Nanobody design against the competence protein TfoX

The nanobody covered a mostly helical surface of TfoX from Pseudomonadota, where alanine, proline, leucine and tryptophan side chains lay alongside charged residues. The binder was a 117-residue VHH.

Target sequence (possibly a single domain of the protein): MDNEAIEEMFEAVSPISIRKMFGGKGIYRDGVIFALELRDEILLKADAETAPLFSAAGARQWTYEGKKGKPVLMPYWSVPDAALDDPDEMAKWARLACEAGFRTAKT

Starting binder: QVQLQESGGGLVEAGGSLRLSCLGSGLTFGFMVIGWFRQAPGKEREFVASIIFRNNKTNYADSVKGRFTISRDNAKNTVYLQMSSLKPEDTAVYYCAGLTNTGTVVWGQGTQVTVSS

A model of the two together, with the target as the first chain:
């Protein structure tokens, strides 16, 4: 996904900055990461407060295989399907991700 | 202050039915999603069912699929969980939780459901 498409998707939380990362891109607001782009998929930051509601919305948590085949659960979740075609819904999920990122950075 | 309040829990025999209600109050701008979760003694809280307010899409845990139905009444700010074909394994405290349109997460206090064999 090119940087212009990412900036359009996250217009409601503008300004953002985008940095290349190993395997994808990091998406930042005010120096705080709140989303990732990996293999053309956007993943949104969640914390303990919001993760259950990402799950309730049908989102998938980013998981990869760790040592000895143990899964590693990352604090990043797919965009809920209801938001993919609805900019107003996308704006709400994006704000939630920014707030989760900000809470995590403050600790 | 936005609140969610569960009601409708109780004791029911296996194979029976029960309807839970999740009433929202102090809220004038609605929810993005409301979900039902449950926690049995000694177990982690688990997802049960949800409804997305924008498009009324529902999601269910595999363990309740075909037995439970989530629905809403917008005029009453209420989400329902109709529970049918209840099993002893459904015994838990049931919580509703929601994400408001302003990004606030709200949890109810829980209602006990006990299914006797």
């Amino acid at each position: 996904m090119d940087n212009e498409a990412i900036e359009e998707m996250f217009e409601a939380v503008s300004p953002i900055s985008i940095r290349k990362m190993f395997g994808g891109k990091g998406i930042y607001r005010d120096g705080v990461i709140f989303a990732l782009e990996l293999r053309d998929e956007i993943l949104l930051k969640a914390d303990a407060e919001t993760a259950p509601l990402f799950s309730a919305a049908g989102a998938r948590q980013w998981t990869y295989e760790g040592k000895k085949g143990k899964p590693v659960l990352m604090p990043y979740w797919s965009v809920p399907d209801a938001a993919l075609d609805d900019p107003d819904e996308m704006a709400k999920w994006a704000r939630l991700a920014c707030e989760a990122g900000f809470r995590t950075a403050k600790t | 202050q936005v609140q969610l309040q569960e009601s409708g829990g109780g004791l029911v025999e296996a194979g029976g039915s029960l309807r839970l209600s999740c009433l929202g109050s102090g809220l004038t701008f609605g929810f993005m999603v409301i979900g039902w979760f449950r926690q049995a003694p000694g177990k982690e809280r688990e997802f049960v069912a949800s409804i997305i307010f924008r498009n009324n899409k529902t999601n269910y845990a595999d363990s309740v699929k075909g037995r439970f139905t989530i629905s809403r009444d917008n005029a009453k700010n209420t989400v329902y969980l109709q529970m049918s074909s209840l099993k002893p394994e459904d015994t838990a405290v049931y919580y509703c939780a929601g994400l408001t349109n302003t990004g606030t997460v709200v949890w109810g206090q829980g209602t006990q459901v006990t299914v006797s064999s």

Residues were numbered sequentially along each chain, without an antibody numbering scheme. Every structure and effect described here was computed rather than measured.

In the starting model, binder Phe37 and Trp107 rested on target Pro52, while binder Val33, Phe47 and Ser50 surrounded target Ala56. Binder Met32 and Leu99 shared target Trp93, and binder Arg54 and Asn101 made polar contacts with target Asp86 and Lys92, respectively. A script chose replacements in the binder, and each candidate was built on and compared with the best design so far, called the parent.

1. The predicted consequence of Gly98→Pro was weakened binding. In the parent, this CDR3 glycine only grazed target Leu53, and the candidate had no reliable modelled pose. Proline restricts the backbone and removes an amide hydrogen, either of which may have disturbed the base of the loop. The starting design remained the parent.

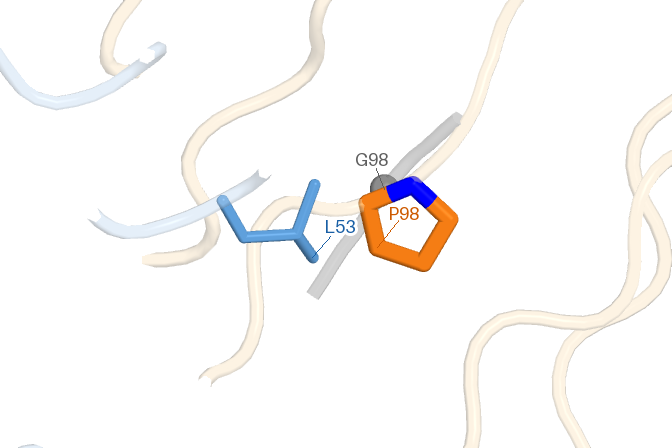
Gly98→Pro laid onto the parent's pose near target Leu53, with the old residue in gray, the new side chain in orange and target residues in blue. Here and below, any dashes link polar atoms that lie close in one sampled model; the discussion ignores those that don't recur across predictions.

2. Phe29→Ser and Thr104→Arg were evaluated together, and this binder was predicted to bind much more strongly than the parent. Neither position 29 in CDR1 nor position 104 in CDR3 made steady contact with the target, before or after, so the contacts did not explain the gain. An indirect effect on loop shape was possible, but neither replacement could be credited alone. Both were carried forward in the new parent.

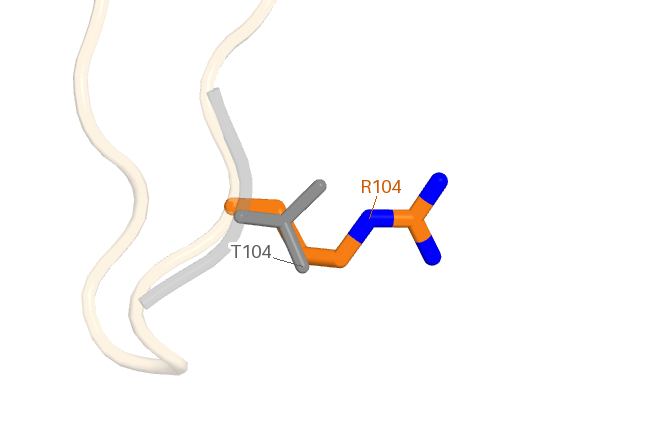
Thr104→Arg, with no target residue close enough to be drawn.

3. With Gly103→Tyr introduced, the predicted affinity for the target fell sharply. The CDR3 glycine had lightly touched target Leu96 and Glu99, whereas the candidate could not be placed with confidence. Glycine allows backbone turns that other residues adopt poorly, so tyrosine may have altered the loop's shape. The parent was retained.

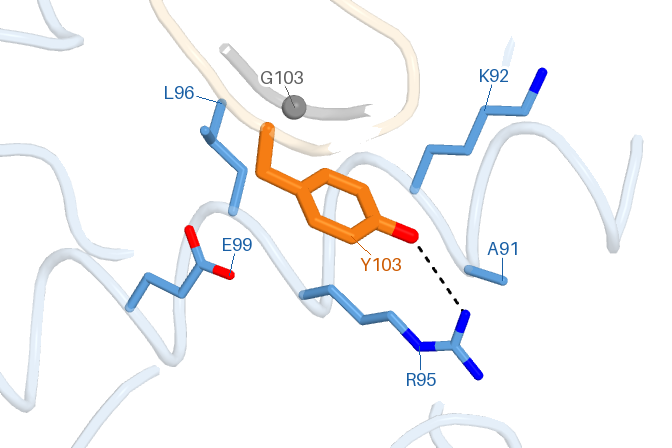
Gly103→Tyr with target Lys92, Arg95, Leu96 and Glu99.

4. When Gly35→Phe and Gly98→Tyr were introduced into the parent, modelled binding was greatly weakened. Gly35 in CDR1 had brushed target Ala56, and Gly98 had brushed target Leu53. No dependable pose emerged with the aromatic rings in place. The glycines may have been leaving room for the target helix, although the pairing obscured each replacement's share of the loss. Both were dropped.

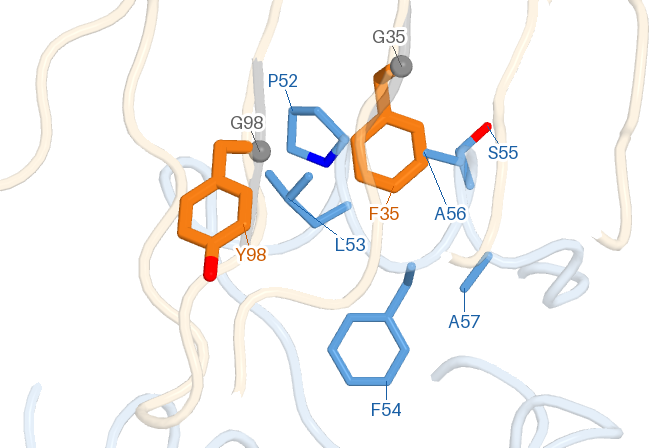
Gly35→Phe and Gly98→Tyr laid onto the parent's pose, with target Pro52, Leu53, Ala56 and Ala57.

5. The expected consequence of Asn59→Ser together with Ala97→Met was much weaker binding. Asn59 in CDR2 had marginal contact with target Ala56, Ala57 and Gly58, as did Ala97, at the base of CDR3, with target Leu53. The candidate's placement was uncertain. Either the shorter polar side chain at 59 or the longer nonpolar one at 97 could have been responsible, and neither was kept.

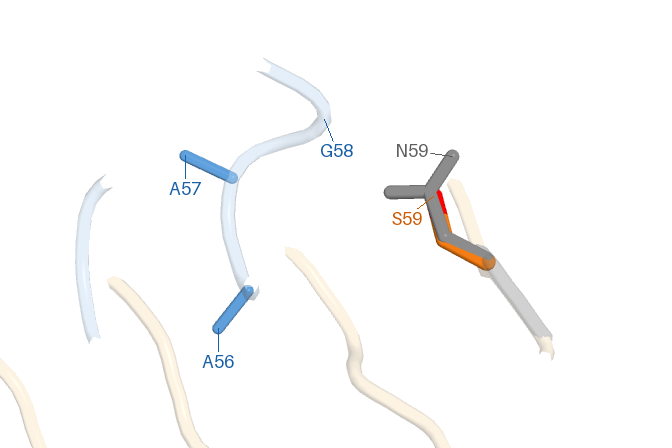
Asn59→Ser laid onto the parent's pose, with target Ala56, Ala57 and Gly58.

6. Ser50→Tyr was evaluated, and this binder was predicted to bind far more weakly than the parent. The CDR2 serine had packed against target Ala56 and formed a hydrogen bond to its backbone. Tyrosine yielded no trustworthy pose, probably because a position so near the target backbone had no space for a ring. The parent was unchanged.

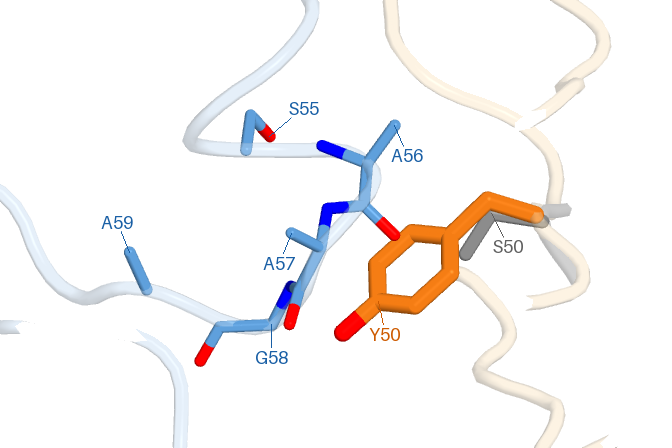
Ser50→Tyr laid onto the parent's pose, with target Ser55, Ala56, Ala57 and Gly58.

7. With Met32→Trp introduced, computed affinity dropped steeply. The CDR1 methionine had lain against target Lys92 and Trp93, and the candidate lacked a convincing pose. A slender, flexible methionine can bend to fit such neighbours, which a broad, rigid indole presumably could not. Methionine stayed.

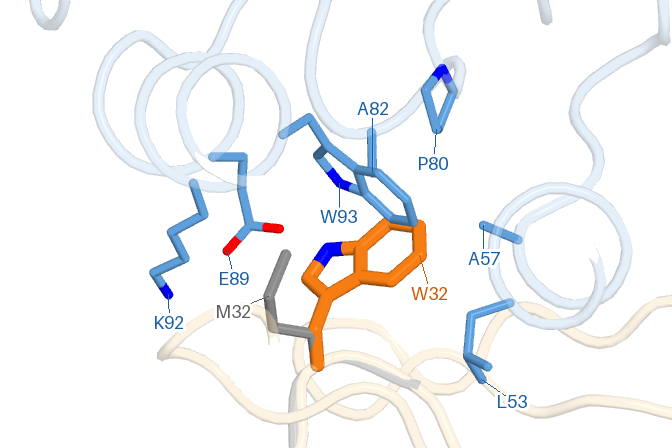
Met32→Trp laid onto the parent's pose, with target Leu53, Glu89, Lys92 and Trp93.

8. When Ala97→Ser was introduced, predicted binding was severely weakened. The alanine had only skimmed target Leu53, yet adding a hydroxyl left the complex without a well-defined pose. So slight a contact did not account for so large a loss, though a polar group may have been poorly tolerated at the base of CDR3. The candidate was set aside.

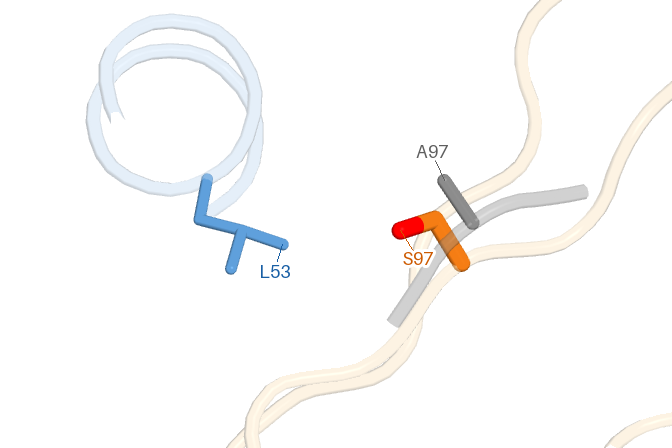
Ala97→Ser with target Leu53.

9. The computed consequence of Gly35→Leu was a large loss of binding. The glycine's faint contact with target Ala56 gave way to an uncertain pose. Unlike candidate 4, this one isolated position 35, and it suggested that even a nonpolar side chain suited to the nearby target residues took up too much room. Glycine was retained.

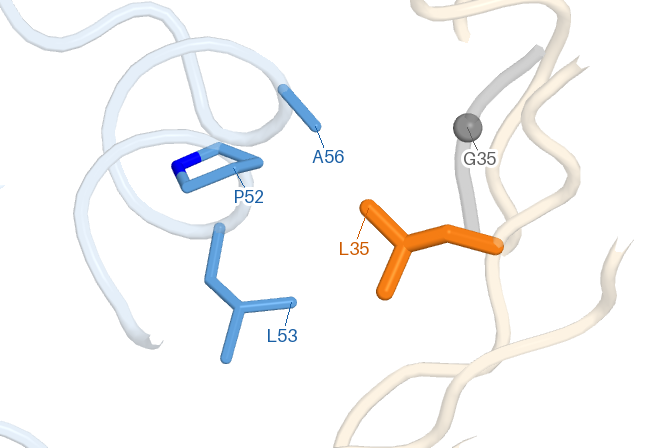
Gly35→Leu with target Pro52, Leu53 and Ala56.

10. Arg54→Tyr was evaluated, and this binder was expected to bind much more weakly than the parent. The CDR2 arginine had packed against target Asp86 and Glu89 and formed a salt bridge with Asp86. No reliable pose was found with tyrosine. The replacement both removed a charge and added a rigid ring, and this candidate alone could not show which mattered. It was not carried forward.

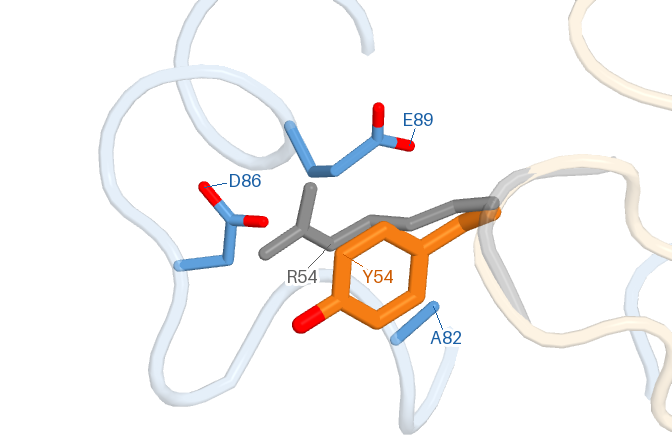
Arg54→Tyr laid onto the parent's pose, with target Ala82, Asp86 and Glu89.

11. With Ala97→Phe introduced, modelled affinity fell a long way. The light contact with target Leu53 was again followed by a complex that could not be confidently placed. Together with the serine result, and consistent with the paired methionine, this suggested that position 97 needed to be both small and nonpolar. The parent stood.

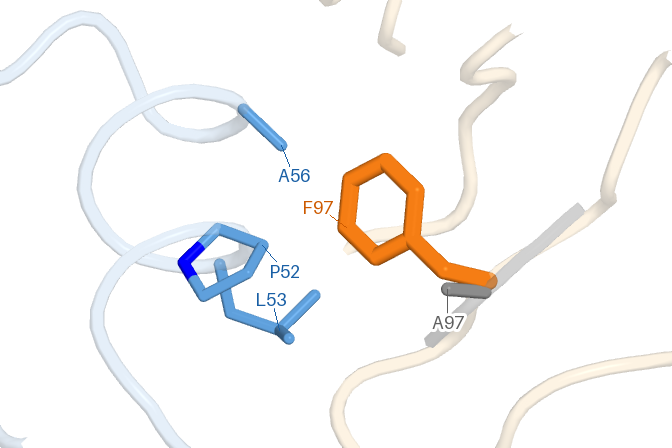
Ala97→Phe laid onto the parent's pose, with target Pro52, Leu53 and Ala56.

12. When Ser50→Trp was introduced, expected binding was greatly weakened. The serine's packing and backbone hydrogen bond at target Ala56 had no dependable counterpart, since the candidate's pose was uncertain. As with tyrosine, the likely cause was a large ring holding the two surfaces apart. The replacement was discarded.

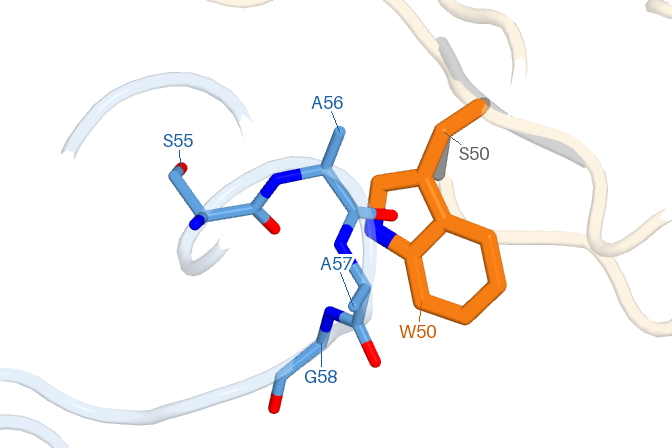
Ser50→Trp laid onto the parent's pose, with target Ser55, Ala56, Ala57 and Gly58.

13. The modelled consequence of Gly35→Gln was much weaker binding. Where glycine had just reached target Ala56, glutamine gave no settled pose. A flexible polar side chain had now fared poorly here, as leucine had, which pointed to size as the shared problem. The parent was kept.

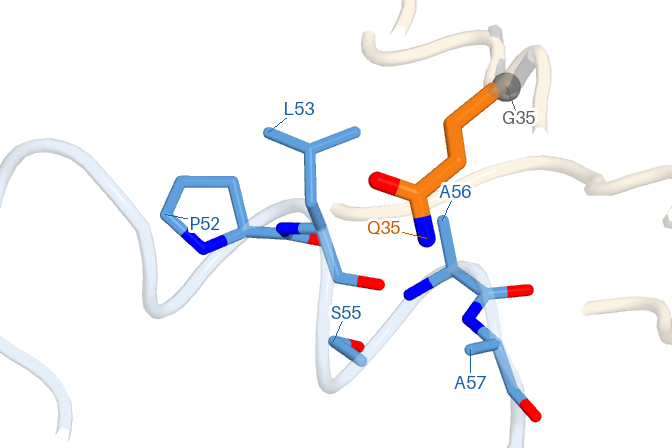
Gly35→Gln laid onto the parent's pose, with target Pro52, Leu53, Ser55 and Ala56.

14. Gly98→Met and Asn101→Glu were evaluated together, and this binder was predicted to bind far more weakly than the parent. In CDR3, Gly98 had grazed target Leu53 and Asn101 had formed a hydrogen bond with target Lys92. Glutamate could in principle pair with that lysine, but no credible pose supported this. Every candidate lacking Gly98 had done worse, so the loss could not be assigned to glutamate. Neither replacement was adopted.

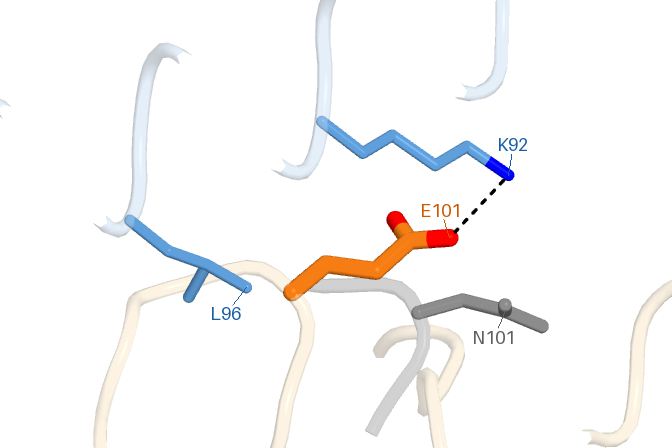
Asn101→Glu with target Lys92 and Leu96.

15. With Arg54→Ser introduced, predicted affinity rose sharply. Serine still packed against target Glu89 but gave up the contact and salt bridge with target Asp86. Elsewhere, binder Asn101 gained packing against target Lys92, and binder Val105 against target Thr50. The salt bridge was evidently dispensable, which made the ring a likelier cause of tyrosine's loss than the missing charge. A small side chain may have let the binder seat better overall. This candidate became the parent.

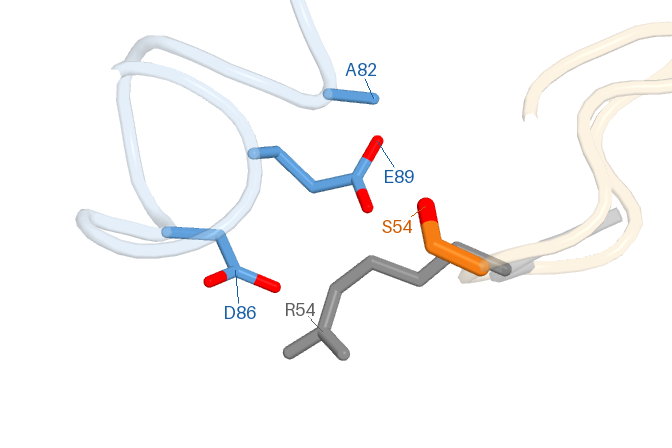
Arg54→Ser with target Ala82, Asp86 and Glu89.

16. When Gly103→Tyr was introduced into this newer parent, computed binding was weakened, though less severely than in candidate 3. Glycine had only brushed target Leu96. Tyrosine packed against target Lys92, Arg95 and Glu99 and formed a hydrogen bond with Arg95, but binder Asn101 lost its packing on Lys92. The added contacts apparently did not make up for disturbing the loop, and glycine was kept.

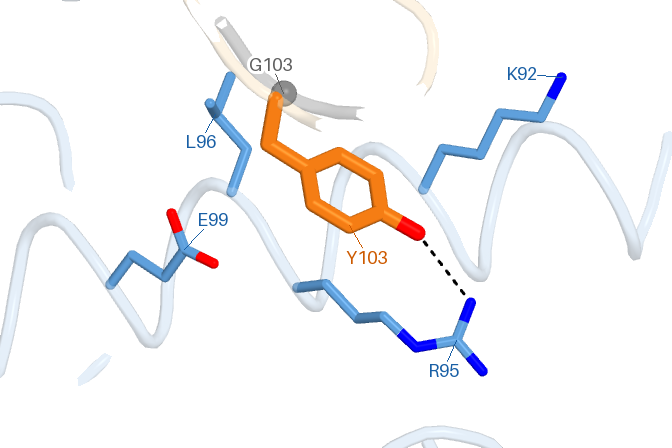
Gly103→Tyr with target Lys92, Arg95, Leu96 and Glu99.

17. The predicted consequence of Ser50→Gly was strengthened binding. The position lost its hydrogen bond to the backbone of target Ala56 and kept only a slight contact with that residue. However, binder Val33 gained packing against target Leu53, Ala57 and Trp93. Removing the side chain probably allowed a closer approach, in keeping with the poor results for tyrosine and tryptophan. This candidate became the parent.

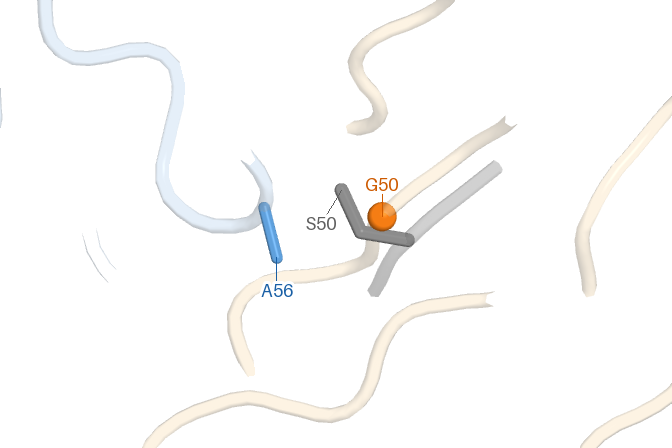
Ser50→Gly with target Ala56.

18. Val33→Ile was evaluated, and this binder was expected to bind much more weakly than the parent. The CDR1 valine had packed against target Leu53, Ala56, Ala57 and Trp93, whereas isoleucine kept only the alanines. Binder Ile52 also lost contact with target Ala82, binder Ser54 with target Glu89, and binder Val105 with target Thr50. The extra carbon seemed to have wedged a snug interface apart. Valine was retained.

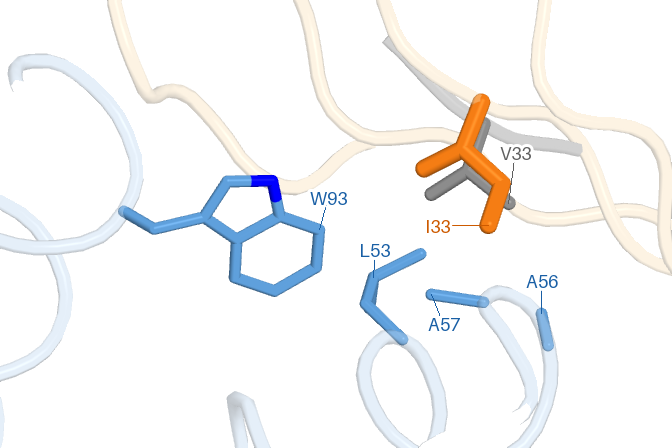
Val33→Ile with target Leu53, Ala56, Ala57 and Trp93.

19. With Ile34→Leu introduced, modelled affinity held about steady. Both versions of this CDR1 residue made only glancing contact with target Ala56. This side chain usually points into the core of a VHH, so exchanging isomers plausibly left the binding surface much as it was. The parent was not replaced.

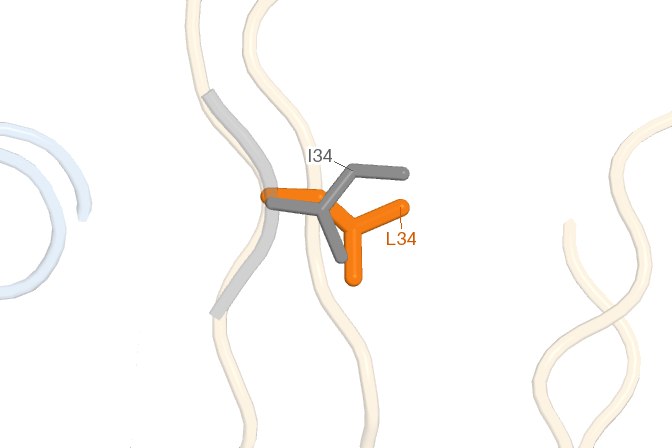
Ile34→Leu, with no target residue close enough to be drawn.

The best design overall was candidate 17, which carried Phe29→Ser, Ser50→Gly, Arg54→Ser and Thr104→Arg. It had a confidently modelled interface and was predicted to bind far more strongly than the starting design.

Final binder: QVQLQESGGGLVEAGGSLRLSCLGSGLTSGFMVIGWFRQAPGKEREFVAGIIFSNNKTNYADSVKGRFTISRDNAKNTVYLQMSSLKPEDTAVYYCAGLTNTGRVVWGQGTQVTVSS

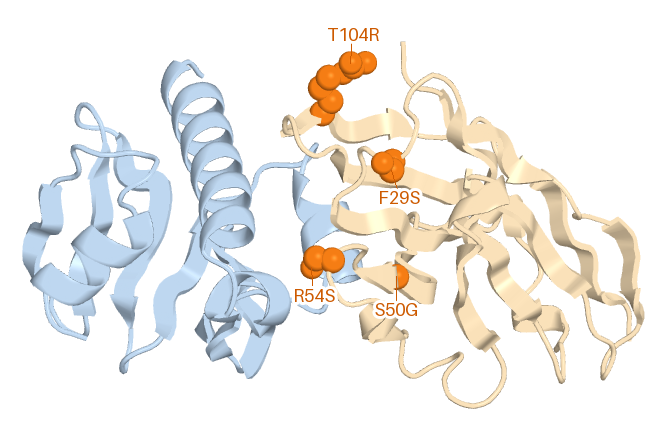
The whole final complex, with the target in pale blue, the binder in pale orange and side chains that differ from the start as orange spheres.

The predictions favored a close nonpolar fit around target Leu53, Ala56, Ala57 and Trp93. Binder Val33 touched all of these, and valine suited that spot much better than isoleucine. Flexible Met32 lay against target Lys92 and Trp93. The other supporting nonpolar residues were never varied: binder Leu99 on target Leu53, Trp93 and Leu96; Val105 on target Glu49, Thr50 and Leu53; and Ile52 on target Ala57 and Ala82. The same was true of the framework aromatics, with binder Phe37 and Trp107 on target Pro52 and binder Phe47 on target Ser55 and Ala56.

Polar contacts completed the final model. Binder Lys57 formed a salt bridge with target Asp81, binder Asn59 a hydrogen bond with the backbone of target Ala56, and binder Asn101 a hydrogen bond with target Lys92, although none was tested alone. Ser29 and Arg104 in the binder were favored as a pair, for reasons the contacts did not reveal.

Above all, the predictions favored leaving room for the target, with glycine at binder positions 35, 50, 98 and 103, alanine at 97 and serine at 54. They argued against added bulk at these positions or at 32 and 33, against proline at 98 or a hydroxyl at 97, and against preserving a salt bridge or hydrogen bond at the expense of close packing.